Interviewer: The target is the bacterial killer suppression protein: MVQISFKTKKLGATLNDIRLLERSYGSTCGRKIARRMAVLAAASSLADVPTTPPERRHQLSGDRDEQFSVDAEHPYRLIFEVANDPMPRLADGGIDLRKVTAIKILAVKDYH

The starting binder is this nanobody: DVQLVESGGGLVQPGGSLRLSCAASGFTLSDYRLGWFRQAPGKEREFIGAISGFGGYTYYADSEQGRFTISRDNSKNTLYLQMNSLRPEDTAVYYCAKAKKLFGSPNKPSDYDYWGQGTLVTVSS

In silico complex, binder last:
């Protein structure tokens, strides 16, 4: 089971409350965010989070290097980073997703 | 208007089984984390286990020995506690409760904001 923390108390309060989720993002998107959070929390490791629809988990680059996203409802995505310390690494230096058991949610990002 | 109503308590002999029900109204129980607690006379409320909202994943107190099973029926908006191999030390008032937060591992009474009235289970010869 993946442990979930939040960048800020406000973000954590919103994502942990279905009424605040719906108020902030609308009923459809708010409930999809909750479903994606449940998939993250129930996974044994980040490797078990689907890269296919509806989650489309993938690693980011550039300004969000080594961060990850899962899709919520267009245009929103959940953005998070690995919280395991030390960072679990493969021999090639990439992140060993099979060993990622803790994440920190950074944002719900709007891709407009 | 959030309401939780437990039922199914009663007198049962040691080694027996009992299924408790918790009928929810005023909210969709599959949207929230729900837990079972018990309180024996003179003791504090003890966490038994919980079921997550989205996804329906269960977890139990570390002291739980696999005799109790939490389930739900979304069509009836009802939570269940199946208790098997009951012992006299299981005698308590059993409560269902709704957690404040959707995620995490809430295992303390302070993590829950709505409670049922409780149902008494007595395990005695």
């Amino acid at each position: 089971m993946v442990q979930i923390s939040f960048k800020t108390k406000k973000l954590g309060a919103t994502l942990n409350d279905i009424r605040l989720l719906e108020r902030s993002y609308g009923s459809t998107c708010g409930r999809k965010i909750a479903r994606r959070m449940a998939v993250l929390a129930a996974a044994s490791s980040l490797a078990d989070v689907p890269t296919t629809p509806p989650e489309r988990r993938h690693q980011l680059s550039g300004d969000r290097d080594e961060q990850f996203s899962v899709d919520a409802e267009h245009p929103y995505r959940l953005i998070f980073e690995v919280a395991n310390d030390p960072m679990p690494r493969l021999a090639d230096g990439g992140i060993d997703l099979r060993k990622v058991t803790a994440i920190k949610i950074l944002a719900v990002k709007d891709y407009h | 208007d959030v309401q939780l109503v437990e039922s199914g308590g009663g007198l049962v002999q040691p080694g027996g089984s009992l299924r408790l029900s918790c009928a929810a109204s005023g909210f969709t129980l599959s949207d929230y984390r729900l837990g079972w607690f018990r309180q024996a006379p003179g003791k504090e409320r003890e966490f038994i286990g919980a079921i997550s909202g989205f996804g329906g994943y269960t977890y139990y107190a570390d002291s739980e020995q696999g005799r109790f099973t939490i389930s739900r029926d979304n069509s009836k908006n009802t939570l269940y506690l199946q208790m098997n191999s009951l012992r006299p030390e299981d005698t308590a008032v059993y409560y269902c409760a709704k957690a404040k937060k959707l995620f995490g591992s809430p295992n303390k009474p302070s993590d829950y904001d709505y409670w049922g009235q409780g149902t008494l289970v007595t395990v005695s010869s």

Designer: All structures and effects on binding here are computed predictions, not measurements.

Interviewer: Numbering sequentially along each chain, the first edit is L29I in the binder's CDR1, where the leucine has no consistent target contact. Is it true that binding would be unaffected?

Designer: No, binding is predicted to drop, and the variant has no reliable placement on the target. Contacts don't explain this, though the leucine may support the loop from within. The starting design remains the incumbent.

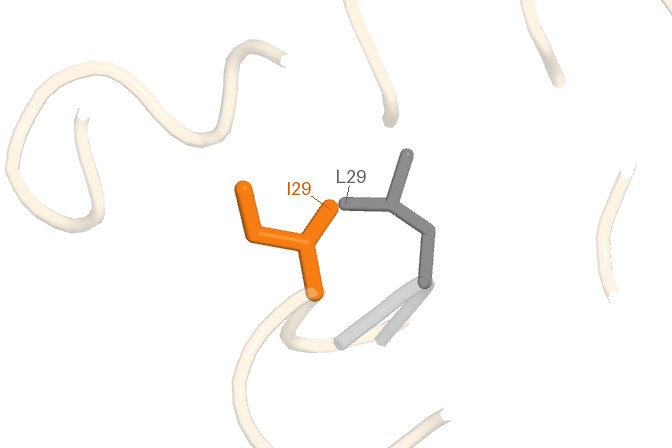
L29I, with no target residue near enough to draw; close-ups show the old side chain in gray, the new one in orange and target residues in blue. Each close-up shows one of several predicted models, with close polar atoms joined by dashes; the description keeps to bonds found in a majority of the models.

Interviewer: F54 in CDR2 rests against the target's I18, R31 and A34. True or false: F54N makes a weaker binder.

Designer: True, it is predicted to be weaker, so F54 stays. How the variant would dock is uncertain. A small polar amide is probably a poor match for the hydrocarbon surface that the ring covers.

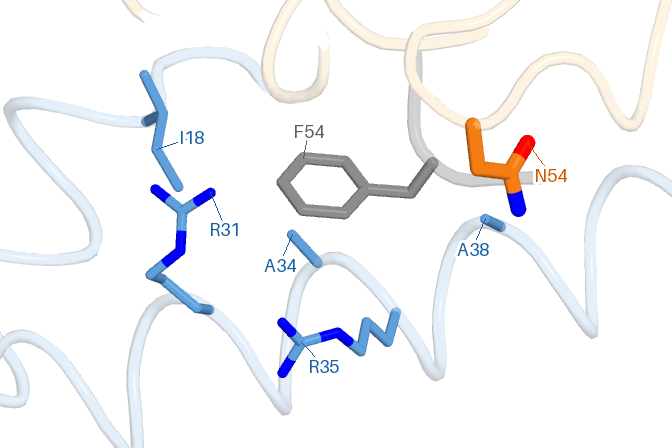
F54N laid onto the earlier design's pose, with target residues I18, R31, A34, R35 and A38.

Interviewer: F103 in CDR3 sits against the target's N16, A34, M37 and A38, and its backbone hydrogen-bonds to N16. What happens with F103Q?

Designer: Predicted binding deteriorates, and the edit is dropped. No clear binding mode emerges. The alanines and methionine form a nonpolar patch, which likely suits a phenyl ring better than a glutamine that needs hydrogen-bond partners.

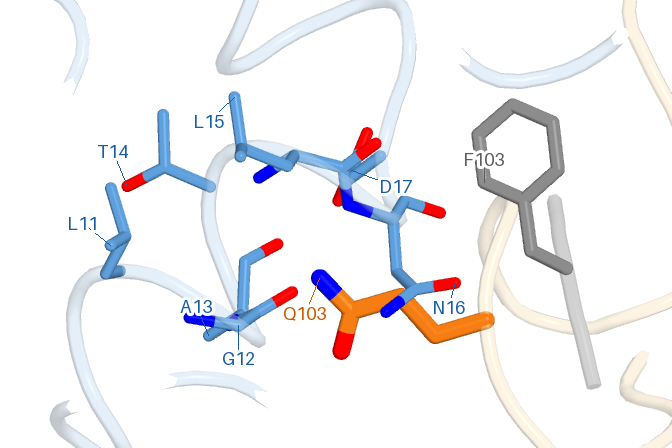
F103Q laid onto the earlier design's pose, with target residues L11 through D17.

Interviewer: R33 in CDR1 makes no lasting contact with the target. Would R33T leave binding unaffected?

Designer: No, modelled binding rises, and this design becomes the incumbent. The threonine doesn't engage the target either, so any explanation is indirect. Removing a long, charged side chain may help the neighboring loops settle.

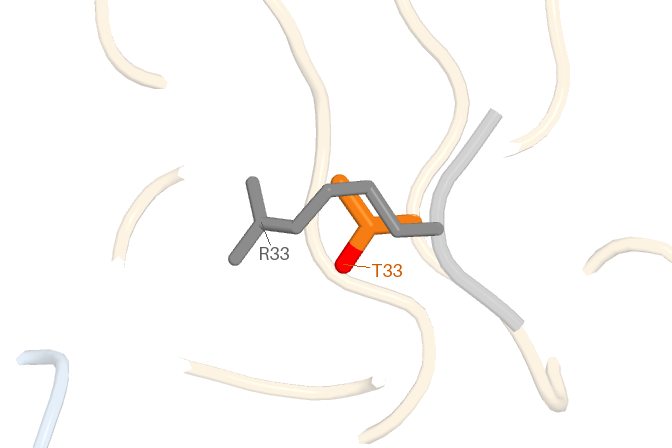
R33T, with no target residue close enough to be shown.

Interviewer: With R33T in place, the binder's F54 touches the target's I18, R31, A34 and R35. True or false: F54I weakens binding.

Designer: True, the predicted loss is large, and the incumbent stands. The variant's position on the target is unresolved. With CDR2 as it is in this design, the broad ring may provide support that isoleucine cannot.

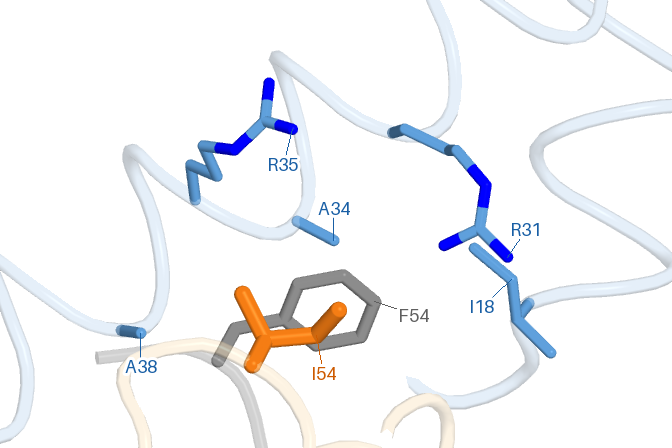
F54I beside target residues I18, R31, A34, R35 and A38.

Interviewer: What happens when the binder carries N107T? That CDR3 asparagine has no regular partner on the target.

Designer: Computed binding deteriorates sharply, so N107 is kept. There is no dependable complex from which to read a cause. Asparagine often stabilizes turns through local hydrogen bonds, so it may help shape CDR3.

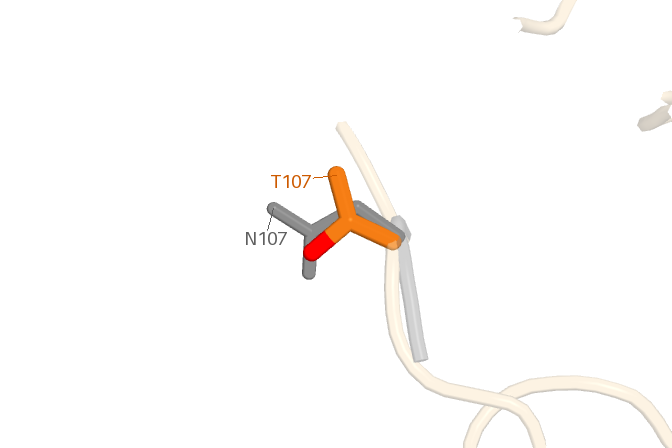
N107T laid onto the earlier design's pose, with no target residue within drawing range.

Interviewer: S52 in CDR2 also lacks a persistent target contact. Is it true that S52N would make no difference?

Designer: No, predicted binding rises greatly, making R33T/S52N the incumbent. The asparagine only grazes the target's A38, but the binder's Y57 now packs against that alanine too. I suspect the benefit comes from how CDR2 sits on the helix, more than from the asparagine's own light touch.

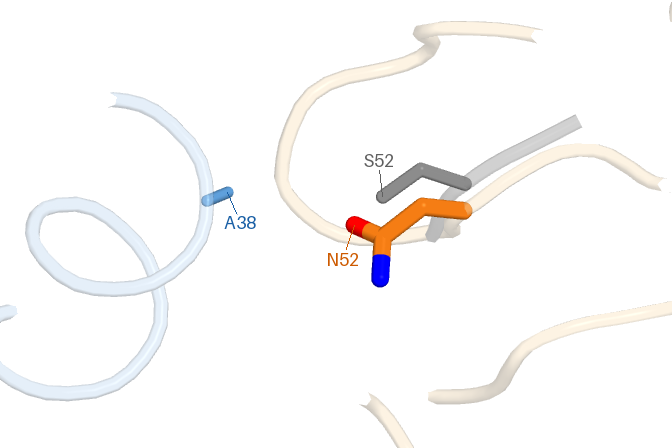
S52N near target residue A38.

Interviewer: L102 in CDR3 lies against the target's N16 and I18, with a backbone-to-backbone hydrogen bond to N16. True or false: L102V makes a weaker binder.

Designer: True, far weaker in the prediction, so leucine stays. Valine keeps those interactions and adds the target's D17 and A34, while the binder's F103 reaches target I4. However, binder residues F54, Y59 and F103 lose the target's R31, M1 and A34, respectively. Branching next to the backbone may shift the loop, so that local gains come at a cost across the interface.

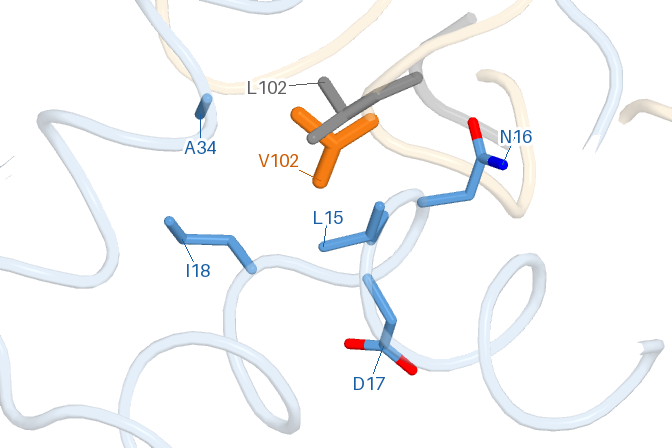
L102V among target residues L15, N16, D17, I18 and A34.

Interviewer: Y32 in CDR1 leans on the target's I18. What does Y32W do to binding?

Designer: It is expected to stay level, and the incumbent is unchanged. Tryptophan spreads over the target's D17, I18 and R19. The added neighbors are charged and probably well hydrated, so covering them may bring little net benefit.

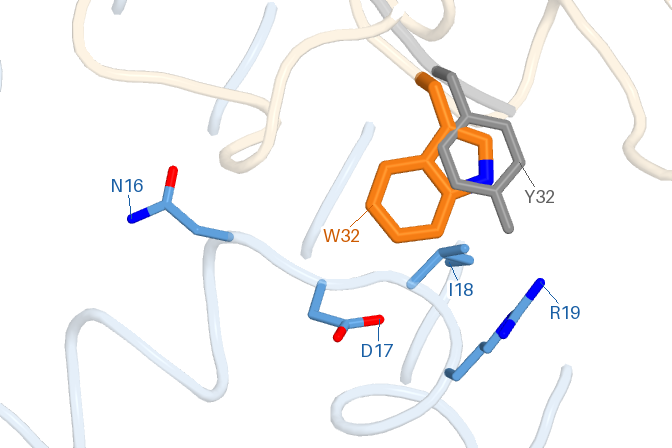
Y32W with target residues N16, D17, I18 and R19.

Interviewer: K101 in CDR3 rests on the target's N16. Would K101N leave binding unaffected?

Designer: Yes, predicted binding is essentially unaffected, and the edit isn't carried forward. Asparagine still touches N16, which suggests that this contact needs neither the lysine's charge nor its full length.

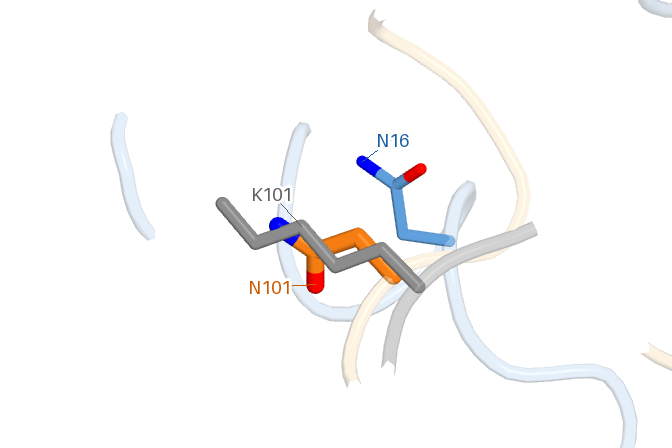
K101N next to target residue N16.

Interviewer: Back to the binder's L102, which hydrogen-bonds through its backbone to the target's N16 and contacts N16 and I18. True or false: L102Y weakens binding.

Designer: True, by a wide margin in the prediction, and the incumbent holds. The variant finds no convincing placement. A rigid phenol ring may be too bulky here. Taken with valine, this suggests that the site is selective about shape, beyond simply being hydrophobic.

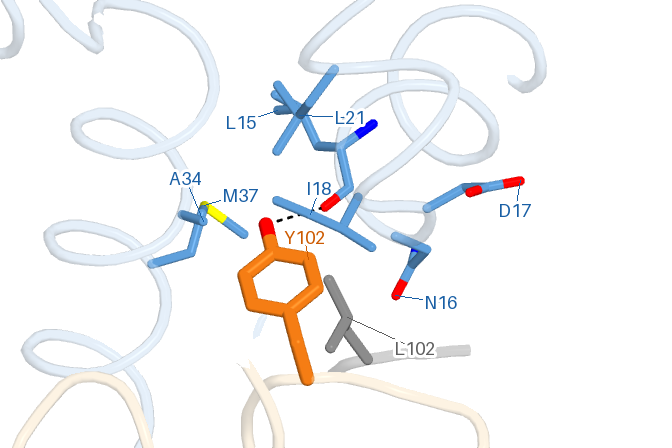
L102Y with target residues including N16, I18, L21, A34 and M37.

Interviewer: What happens with F54I now that the binder carries R33T/S52N? The phenylalanine still covers the target's I18, R31, A34 and R35.

Designer: Modelled binding improves, and R33T/S52N/F54I becomes the incumbent. Isoleucine sits on the target's A34, R35 and A38, while the binder's D31 picks up target I18. The only difference from the earlier F54I design, which fared so poorly, is S52N. The asparagine may position CDR2 so that a compact, branched side chain fits against the helix.

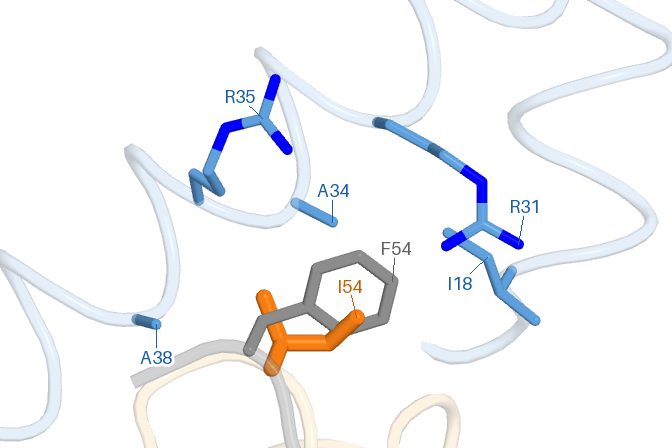
F54I with target residues I18, R31, A34, R35 and A38.

Interviewer: K101L replaces the binder's lysine against target N16 with a hydrophobic residue. Is it true that binding would be unaffected?

Designer: Yes, computed binding hardly moves, so the incumbent stays. Leucine maintains the N16 contact, though the binder's F103 loses touch with the target's L15. Extra hydrophobicity seems to offer no advantage beside this polar residue.

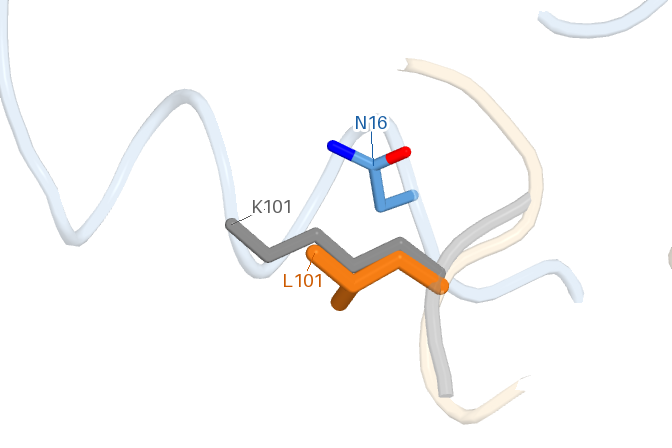
K101L alongside target residue N16.

Interviewer: G104 in CDR3 has no sustained contact with the target. True or false: G104P makes a weaker binder.

Designer: True, it is predicted to be much weaker, and glycine is retained. Proline doesn't engage the target either, but contacts shift elsewhere. The binder's I54 loses target A38, its Y57 trades target M1 and A41 for V39, and its P106 meets M1. Proline restricts the backbone right after F103, which may tilt the whole binding surface.

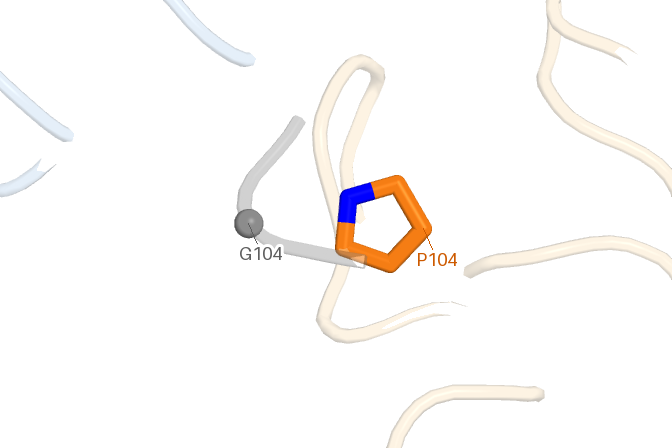
G104P, with no target residue near enough to appear.

Interviewer: D31 in CDR1 touches the target's I18 and forms a salt bridge with the target's R31. What happens with D31I?

Designer: Predicted binding deteriorates severely, so aspartate stays. The variant has no well-defined docking position. Isoleucine cannot pair with arginine's positive charge, and losing that salt bridge is the likeliest cause.

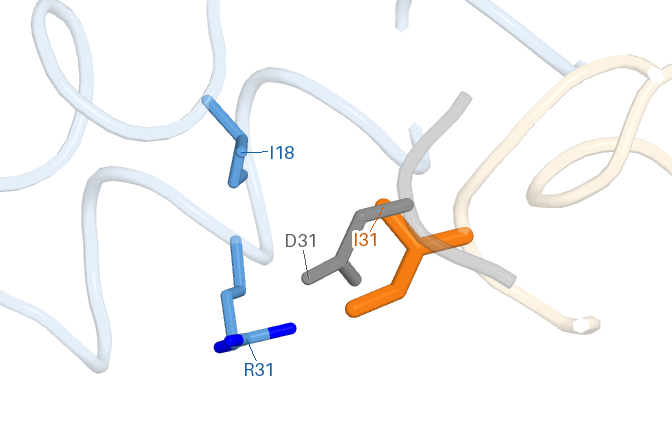
D31I with target residues I18 and R31.

Interviewer: S105 in CDR3 just brushes the target's M1 and Q3. Would S105T leave binding as it is?

Designer: Yes, it is expected to be about the same, and the incumbent remains. Threonine makes the same glancing contacts, while the binder's F103 loses target L15. The hydroxyl is preserved, and the extra methyl probably has little to press against at this edge.

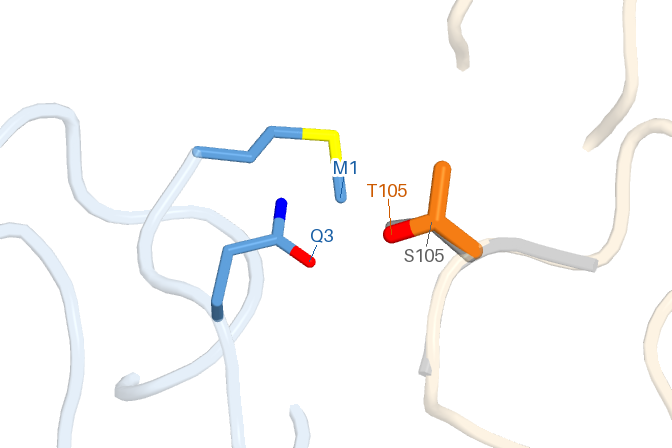
S105T near target residues M1 and Q3.

Interviewer: Consider the binder's K101 again, lying against target N16. True or false: K101T weakens binding.

Designer: True, modelled binding is weaker, so lysine is kept. Threonine still contacts N16, and the binder's F103 loses target L15. That loss also accompanies the neutral K101L, so contacts don't explain the drop. Unlike lysine, asparagine and leucine, threonine branches at its beta carbon, which might strain the loop.

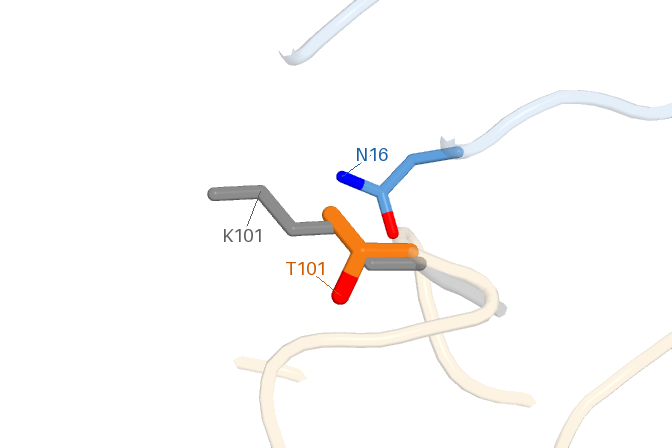
K101T beside target residue N16.

Interviewer: The binder's N52 only skims the target's A38. What happens with N52L?

Designer: Binding is predicted to deteriorate greatly, and the edit is discarded. Leucine packs properly against A38, but the binder's Y57 comes away from the target's A38 and A41. It seems to compete with the tyrosine for space, whereas asparagine lets it settle there.

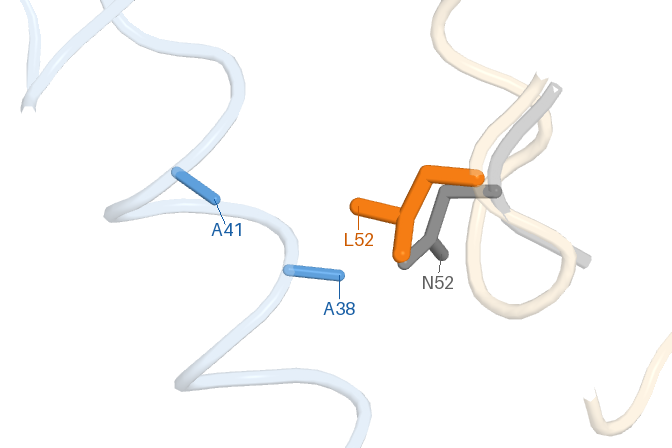
N52L with target residues A38 and A41.

Interviewer: Which design is best overall?

Designer: R33T/S52N/F54I, which has a confidently modelled interface and is predicted to bind far better than the start: DVQLVESGGGLVQPGGSLRLSCAASGFTLSDYTLGWFRQAPGKEREFIGAINGIGGYTYYADSEQGRFTISRDNSKNTLYLQMNSLRPEDTAVYYCAKAKKLFGSPNKPSDYDYWGQGTLVTVSS

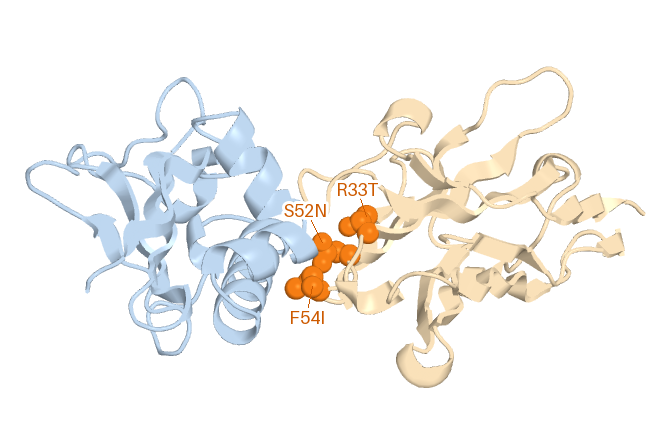
The whole final complex, with the target in pale blue, the binder in pale orange and side chains that differ from the start as orange spheres.

Interviewer: So what does this target want from a binder?

Designer: The predictions favor hydrophobic side chains fitted against the target's helical surface from A34 to A42. On the binder, F103 covers target A34, M37 and A38 and reaches L15 and N16. The binder's Y57 spans target A38, A41 and A42, and joins its neighbor Y59 on target M1. Binder position 54 favors a nonpolar residue, with isoleucine beating phenylalanine when asparagine occupies position 52, but not when serine does.

Polar anchors accompany that packing. The binder's D31 pairs with the target's R31, and the backbones of L102 and F103 hydrogen-bond to target N16. Away from direct contact, the predictions prefer threonine to arginine at binder position 33, and favor keeping L29, G104 and N107.

In the binder, they argue against polar amides at 54 or 103, a hydrophobic replacement for D31, leucine at 52, threonine at 101, and valine or tyrosine at 102. Positions 32, 101 and 105 tolerate some changes without gain. Added contact at one residue is worth little if it pulls the other loops off their partners.